Engineer: The target is an SprT-like domain-containing protein from the Bacillus cereus group: MYTNMKNSFKDLSNQLVKEEFNFRGMIKYLKWEFSNIIQCIKGTLTYQSRKRKISRITSEIEGMLWDLRKTDERIVMKNGKRANGLFNTNGTITMYTGLKYDHYFQVLIHEIAHMMHFSMDDNYKNLSCAELELIAEATSFVVCDFYGISNKKSSVSYIKHYDVNEAMLKKYESIIIYISKEIAQAIK

The starting binder is a nanobody, numbered sequentially along its chain: QVQLVESGGGVVQPGRSLRLSCAASGFSLFLRPVGWYRQAPGKQRELVASIRNLDKFINYADSVKGRFTISRDNSKNTMYLQMNSLKPEDTAVYYCATRRREGGGKYLYWGQGTQVTVSS

Predicted structure:
């Protein structure tokens, strides 16, 4: 079953011309792998019901975190660029509070994905920025898509910035699937 | 039903080892601060070991450093405490706990405890 679905996924990906379609085809495959988890999310959600659920889940996740820092000031990184969230390997997550609920959730899951990846991979500090951001952003995209949150333009643009290719996606598929499954199971 | 259930306690001789388990049901231990606490007769409950959110953020009481190891298996939704080189002073009821945030506050959510007795 897994092998047959990989073959079907490859065929769909071969029909897609652009890198963003290959990534989306992979996300579609990952969502199929998560079908058991999806059943608890799957009910028809209106926009208002989804907003309420996401806001509740966001609050619960924040209550789980040991060292969450929230700020109404823009986060400025060492290179002068702004960030909406930041994970530090000392275990701290910092979140900018000026985001809409769905964007806030997406950024929060992205930072949690960094934290999980750091915890499970002793080689984390040796990976490139592109590799780290791919894993975190792909995870956030998959988890958010379960809740009907699609920031396709932002996620695709972010990944394209790091020149991600199909080989890199395949290389980190297992980590992305694992982290996504664990997050979805924890927040259901 | 949210539950934490400790197991693996018992009576052992000094210098021996025990492994305690804490199984969670009704919620995930993933991302949650978790820990082991113990209470000896007539004493206050004290922290033994904790994992803040993930396995790289571990803290131990000085009295158990180098002898005890806390760990977590997310696939089994279970936390462990490996207790080596046990001493009579380790005799206590051992509780697992997780920190939760409800109603704007933080509090510890406890299991029922498991007795560990270290004696000749």
């Amino acid at each position: 079953m897994y092998t047959n679905m990989k073959n079907s996924f490859k065929d769909l990906s071969n029909q897609l011309v652009k890198e963003e379609f290959n990534f989306r085809g992979m996300i579609k495959y990952l969502k199929w792998e998560f079908s058991n988890i999806i059943q608890c999310i799957k009910g028809t959600l209106t926009y208002q019901s989804r907003k309420r659920k996401i806001s509740r889940i966001t609050s619960e996740i924040e209550g789980m975190l040991w060292d969450l820092r929230k700020t109404d000031e823009r986060i400025v990184m060492k290179n002068g660029k702004r960030a909406n969230g930041l994970f530090n390997t000392n275990g701290t997550i910092t979140m900018y509070t000026g985001l809409k609920y769905d964007h806030y959730f997406q950024v929060l899951i992205h930072e949690i994905a960094h934290m999980m990846h750091f915890s499970m991979d002793d080689n984390y500090k040796n990976l490139s920025c592109a590799e780290l951001e791919l894993i975190a952003e792909a995870t956030s995209f998959v988890v958010c898509d379960f809740y009907g949150i699609s920031n396709k333009k932002s996620s695709v643009s972010y990944i394209k910035h790091y020149d991600v290719n199909e080989a890199m996606l395949k290389k980190y598929e297992s980590i992305i699937i694992y982290i996504s499954k664990e997050i979805a199971q924890a927040i259901k | 039903q949210v539950q934490l259930v400790e197991s693996g306690g018992g009576v052992v001789q000094p210098g021996r080892s025990l492994r305690l388990s804490c199984a969670a049901s009704g919620f995930s231990l993933f991302l949650r601060p978790v820990g082991w606490y113990r209470q000896a007769p007539g004493k206050q409950r004290e922290l033994v070991a904790s994992i803040r959110n993930l396995d790289k953020f571990i803290n131990y009481a000085d009295s158990v450093k180098g002898r005890f190891t806390i760990s977590r298996d997310n696939s089994k939704n279970t936390m462990y405490l490996q207790m080596n080189s046990l001493k009579p002073e380790d005799t206590a009821v051992y509780y697992c706990a997780t920190r939760r945030r409800e109603g704007g506050g933080k509090y510890l959510y406890w299991g029922q405890g498991t007795q560990v007795t270290v004696s000749s």

Where do they meet?

Analyst: The nanobody's CDR1 loop lies against target helices bearing E60, M64, M116 and E182. CDR2 reaches target N90, F118 and D122, and all three CDRs touch W66 in a target loop. The structures and binding effects described here, however plausible, are computed rather than measured.

Engineer: Binder R52, in CDR2, rests against target W66 and hydrogen-bonds to the backbone of target N90. Which is predicted to bind more tightly, the R52K variant or the start?

Analyst: Neither; they look equivalent, so the start remains the running best. Lysine keeps the W66 contact and forms a salt bridge with target D67, which may offset the lost hydrogen bond.

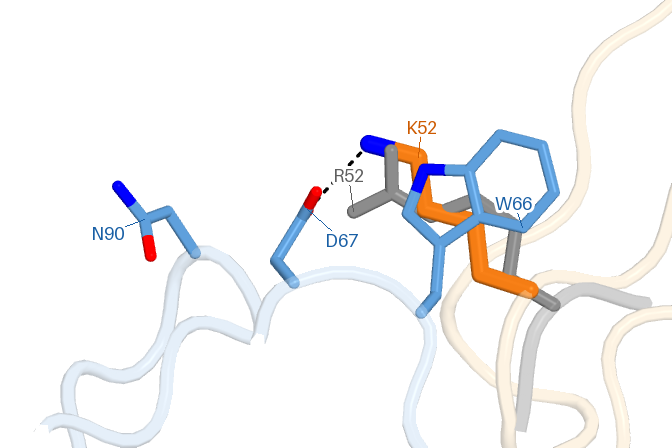
R52K beside target W66, D67 and N90, with the old side chain gray, the new one orange and target residues blue. Each close-up shows one of several predicted models, with close polar atoms joined by dashes; the text follows the consensus of the predictions, so the two can differ.

Engineer: With R52Q at that same spot, is the binder expected to attach better?

Analyst: No, about as before. Glutamine's placement is uncertain, but the result suggests that a long polar side chain can serve without a charge.

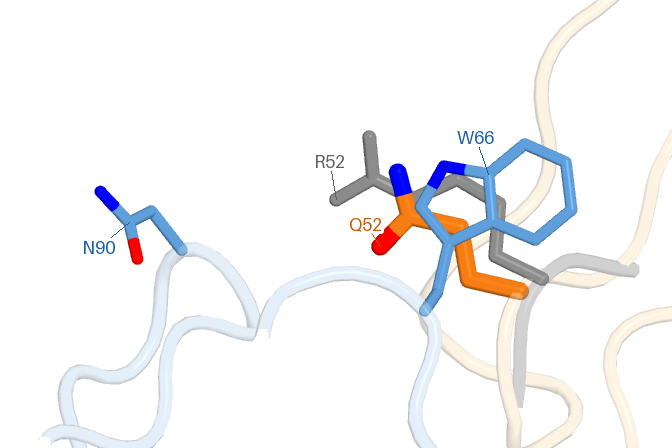
R52Q with target W66 and N90.

Engineer: Does R52F, putting an aromatic ring there, give tighter predicted binding than the running best?

Analyst: No, weaker. No reliable structure emerges, though having target W66 nearby is apparently not enough to make a ring welcome.

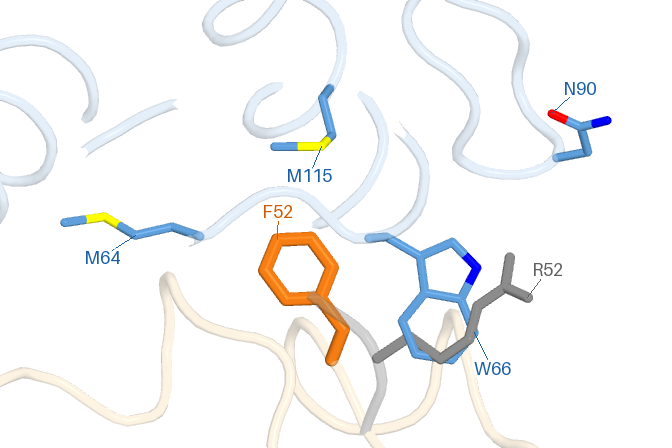
R52F with target M64, W66, N90 and M115.

Engineer: So if I introduce an aliphatic side chain with R52L, does predicted binding go down?

Analyst: Yes, it drops. The contacts are unresolved, but leucine and phenylalanine both lack the hydrogen-bonding tip of arginine, lysine and glutamine, so polarity probably matters here.

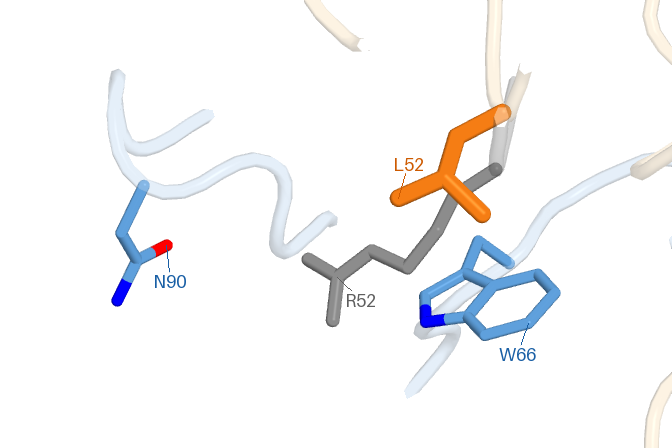
R52L with target W66 and N90.

Engineer: Binder R101, in CDR3, only grazes target E62 and G63. Compare R101K with the running best: which is modelled to bind more tightly?

Analyst: Neither. Lysine just brushes target S59 and G63, seemingly exchanging one marginal contact for another.

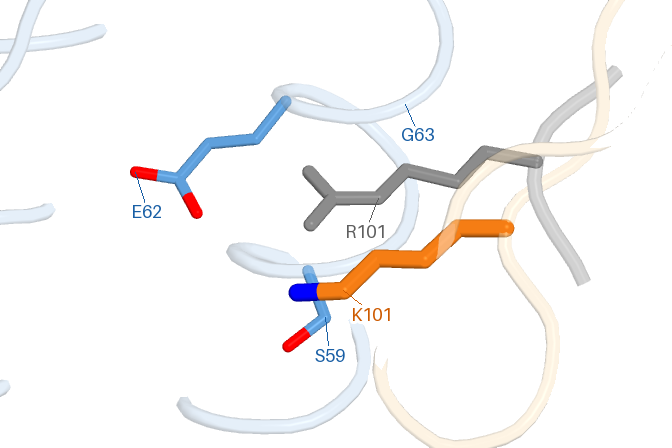
R101K with target S59, E62 and G63.

Engineer: In CDR2, L54 sits against target M115, M116 and S119, while K56 touches target F118 and S119 and forms a salt bridge with D122. After L54G+K56G, is the binder predicted to attach better?

Analyst: No, it attaches less well, and its position is uncertain. Glycines remove both side chains and may loosen the loop, but this variant cannot apportion the loss.

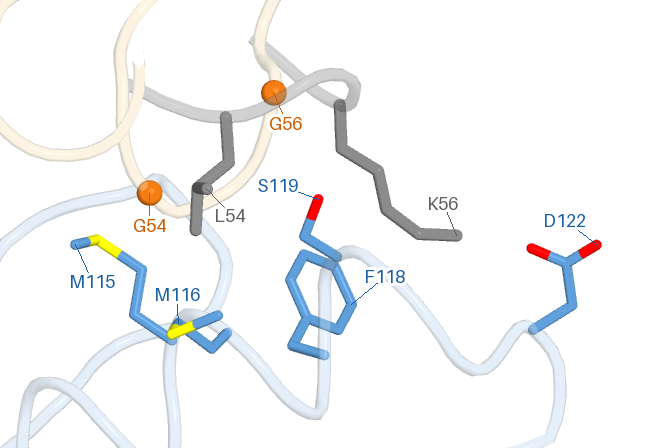
L54G+K56G laid onto the earlier design's pose, with target M115, M116, F118, S119 and D122.

Engineer: Binder F30, in CDR1, lies against target M116, E182 and A186. Is the F30M variant predicted to bind more tightly than the running best?

Analyst: No, just as tightly. Methionine cannot be placed with confidence, but the ring appears dispensable.

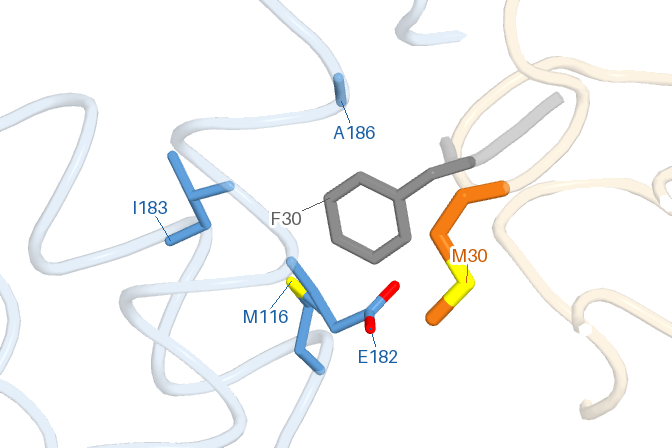
F30M with target M116, E182, I183 and A186.

Engineer: So if I add a hydroxyl to that ring with F30Y, does computed binding go down?

Analyst: Yes, it drops. A hydroxyl on a rigid ring may fit poorly against these helices, though there is no dependable structure to confirm it.

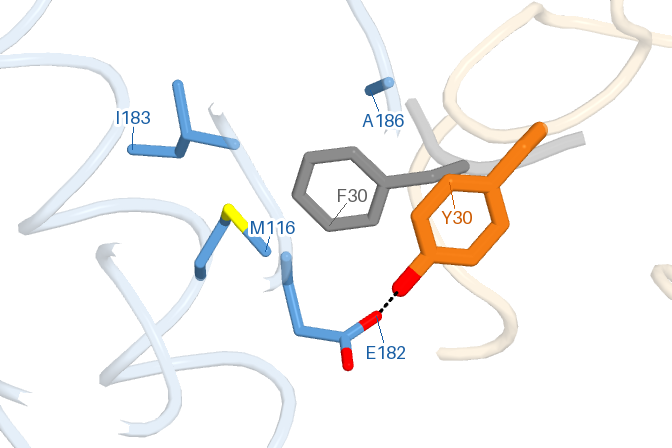
F30Y with target M116, E182, I183 and A186.

Engineer: F30V+R52S changes both that helix contact and the one with target W66 and N90. Which has the tighter predicted binding, this variant or the running best?

Analyst: The running best does. The new contacts are unclear. Both side chains get shorter and may fall short of their partners, but neither substitution is tested alone.

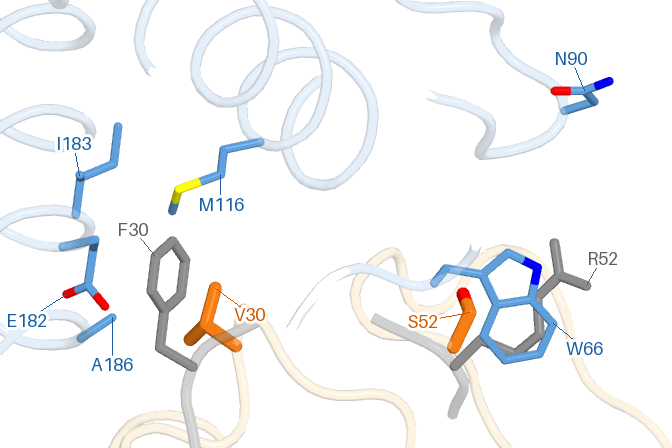
F30V+R52S with target W66, N90, M116, E182 and A186.

Engineer: Binder R32, in CDR1, forms a salt bridge with target E60 and leans on M64. After R32Y+R52M, which also alters the position beside target W66, is attachment expected to improve?

Analyst: No, the binder attaches less well, with no settled geometry. Tyrosine gives up the charge facing E60 and methionine lacks a polar tip, so either could contribute.

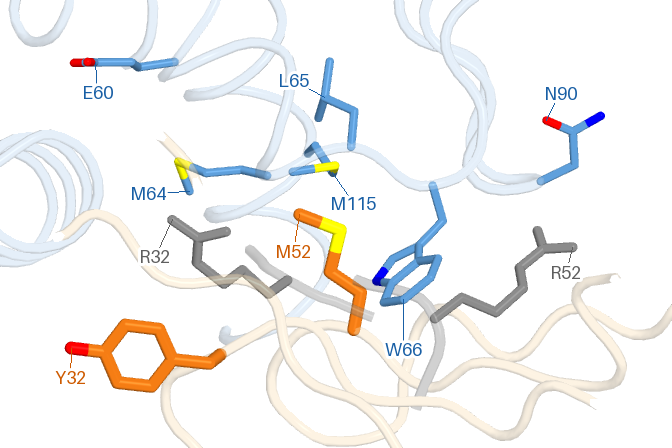
R32Y+R52M with target E60, M64, W66 and N90.

Engineer: Is R32Y alone predicted to bind more tightly than the running best?

Analyst: No, less tightly, so it is harmful even with binder R52 intact. Lost charge or an awkward ring could be responsible; the structure is too uncertain to say.

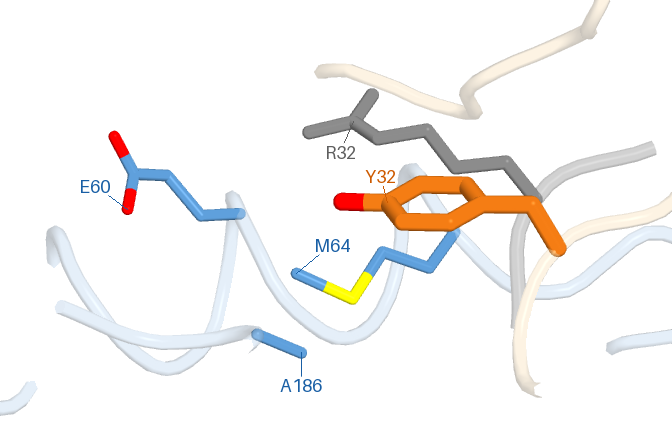
R32Y with target E60, M64 and A186.

Engineer: Back at binder R101, with its light touch on target E62 and G63, does predicted binding go down if I introduce R101I?

Analyst: No, it holds steady, and the start remains the running best. Isoleucine hardly reaches target E60. The binder loses R32's salt bridge and the hydrogen bonds from R52 to target N90 and N53 to target M64. In apparent compensation, binder L31 meets target I61, while binder N53 and R99 hydrogen-bond to target S119 and W66, respectively.

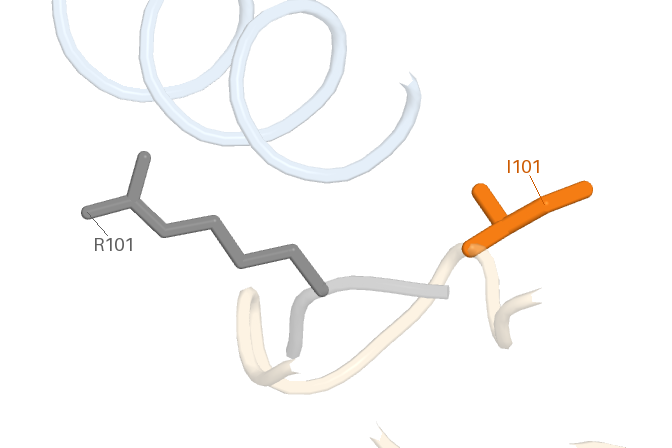
R101I with the old binder laid onto the new pose and no target residue close enough to draw.

Engineer: Compare R101N, at the same position, with the running best: which is predicted to bind more tightly?

Analyst: The R101N variant, which becomes the running best. Asparagine settles against target G63, makes a backbone-to-backbone hydrogen bond with it, and also bonds to the backbone of target L65. A short amide probably suits this exposed main chain better than a long charged or hydrophobic side chain.

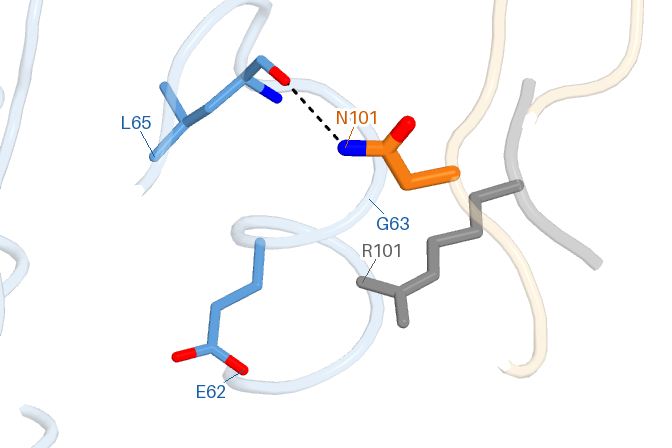
R101N with target E62, G63 and L65.

Engineer: Binder F57, in CDR2, covers target N90, G91 and F118. Binder R99, in CDR3, lies along target W66 and hydrogen-bonds to its backbone. After adding F57K+R99E, is the binder expected to attach better?

Analyst: No, far less well, and no trustworthy arrangement emerges. Replacing an aromatic contact with a charge could be costly, as could reversing the charge beside W66, but their shares are unknown.

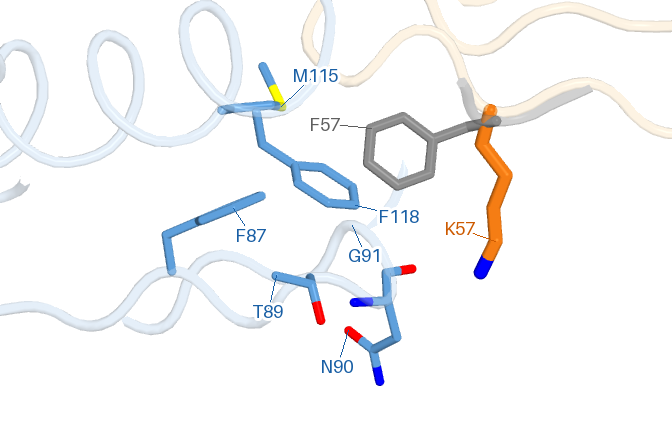
F57K laid onto the earlier design's pose, with target F87, N90, G91 and F118.

Engineer: F30R+L54G replaces the ring against target M116, E182 and A186, and the leucine against target M115, M116 and S119. Is this variant modelled to bind more tightly than the running best?

Analyst: Yes, more tightly, and both substitutions carry forward with R101N. Binder R30 keeps contact with target A186, forms a salt bridge with E182 and hydrogen-bonds to Q185, while binder G54 only skims target S119. Binder L31 now touches target I112, and binder K56 and N74 hydrogen-bond to the target's D121 backbone and E182, respectively. Arginine plausibly suits this polar stretch of helix, but glycine may also let CDR2 resettle, so the credit belongs to the pair.

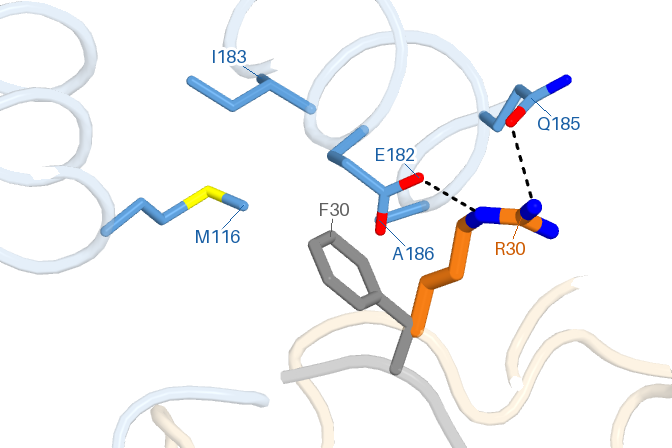
F30R with target M116, E182, Q185 and A186.

Engineer: Binder K56 now bonds to the backbones of target F118 and D121, touches S119 and pairs with D122, while binder R99 rests on target W66. If I introduce K56G+R99G, does predicted binding go down?

Analyst: Yes, it drops sharply, leaving the geometry unresolved. Stripping long side chains from separate loops probably removes important support. Each position has also figured in another losing pair, which is suggestive but isolates neither.

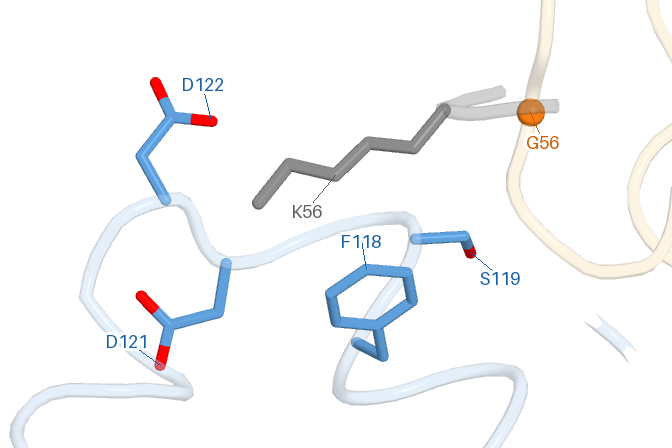
K56G with target F118, S119, D121 and D122.

Engineer: R99K changes only that neighbor of target W66. Which is predicted to bind more tightly, this variant or the running best?

Analyst: Neither; they look equivalent, so arginine stays. Lysine still lies against W66 and hydrogen-bonds to the backbone of target L65, suggesting that either long, positive side chain serves.

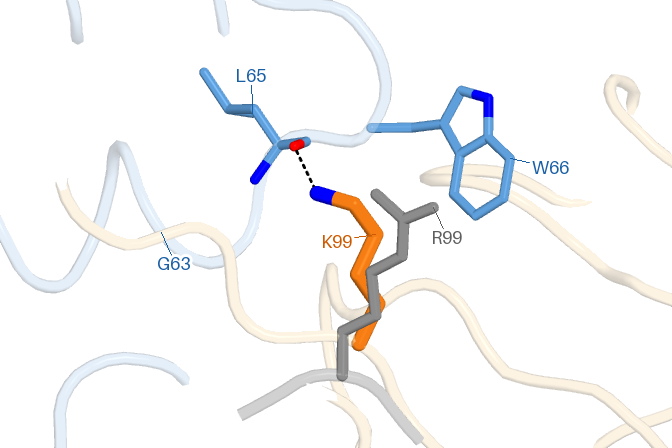
R99K with target G63, L65 and W66.

Engineer: Binder L108, in CDR3, has no persistent contact with the target. After L108Y, is the binder expected to attach better?

Analyst: Yes, it attaches better, making this the running best. Tyrosine has no lasting target contact either. Elsewhere, binder L31 meets target I183, binder R100 meets target E60, and binder R32 bonds to the backbone of target A186, while binder N74 loses its bond to target E182. An indirect effect on loop shape is possible, but the contacts do not establish the cause.

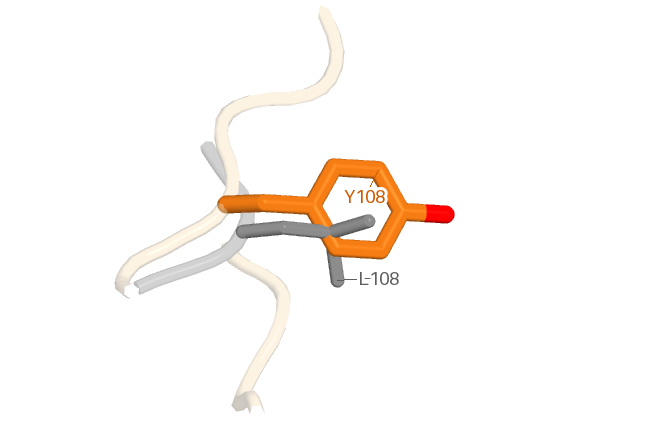
L108Y, with no target residue close enough to draw.

Engineer: Which design is best overall?

Analyst: The one carrying F30R+L54G+R101N+L108Y. It is predicted to bind far better than the start, with moderate confidence in its modelled interface. Its sequence is: QVQLVESGGGVVQPGRSLRLSCAASGFSLRLRPVGWYRQAPGKQRELVASIRNGDKFINYADSVKGRFTISRDNSKNTMYLQMNSLKPEDTAVYYCATRRNEGGGKYYYWGQGTQVTVSS

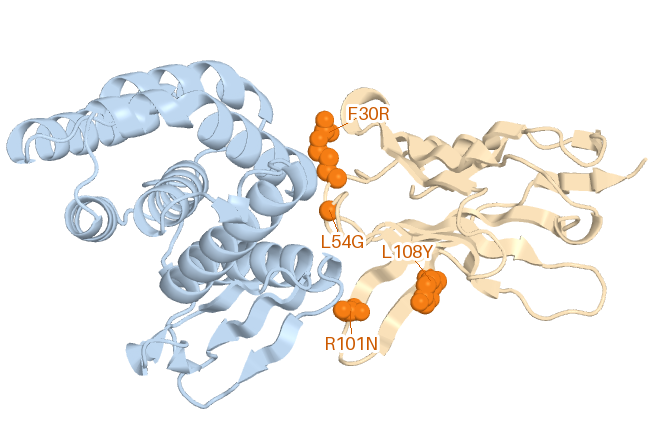
The whole final complex, with the target pale blue, the binder pale orange and side chains that differ from the start as orange spheres.

Engineer: What does this target want from a binder?

Analyst: The predictions favor nonpolar contact surrounded by polar links. Binder L31 and P33 cover the patch around target M64 and W66, binder N53 bonds to its backbone, and binder R100 forms a salt bridge with target E60, although no variant tests those positions.

In CDR1, the favored design has arginine at 30, facing target E182 and Q185, together with glycine at 54 in CDR2, and it keeps arginine at 32. CDR2 also prefers a long polar side chain at 52, and retains lysine at 56 for target D122 and an aromatic ring at 57 against target F118. In CDR3, the predictions favor arginine or lysine at 99 beside target W66, asparagine at 101 for the backbone of target G63 and L65, and tyrosine at 108, outside direct contact.

They argue against phenylalanine or leucine at 52 and tyrosine at 30 or 32. On the evidence of paired substitutions only, they also discourage glycine at 56, lysine at 57, and glycine or glutamate at 99.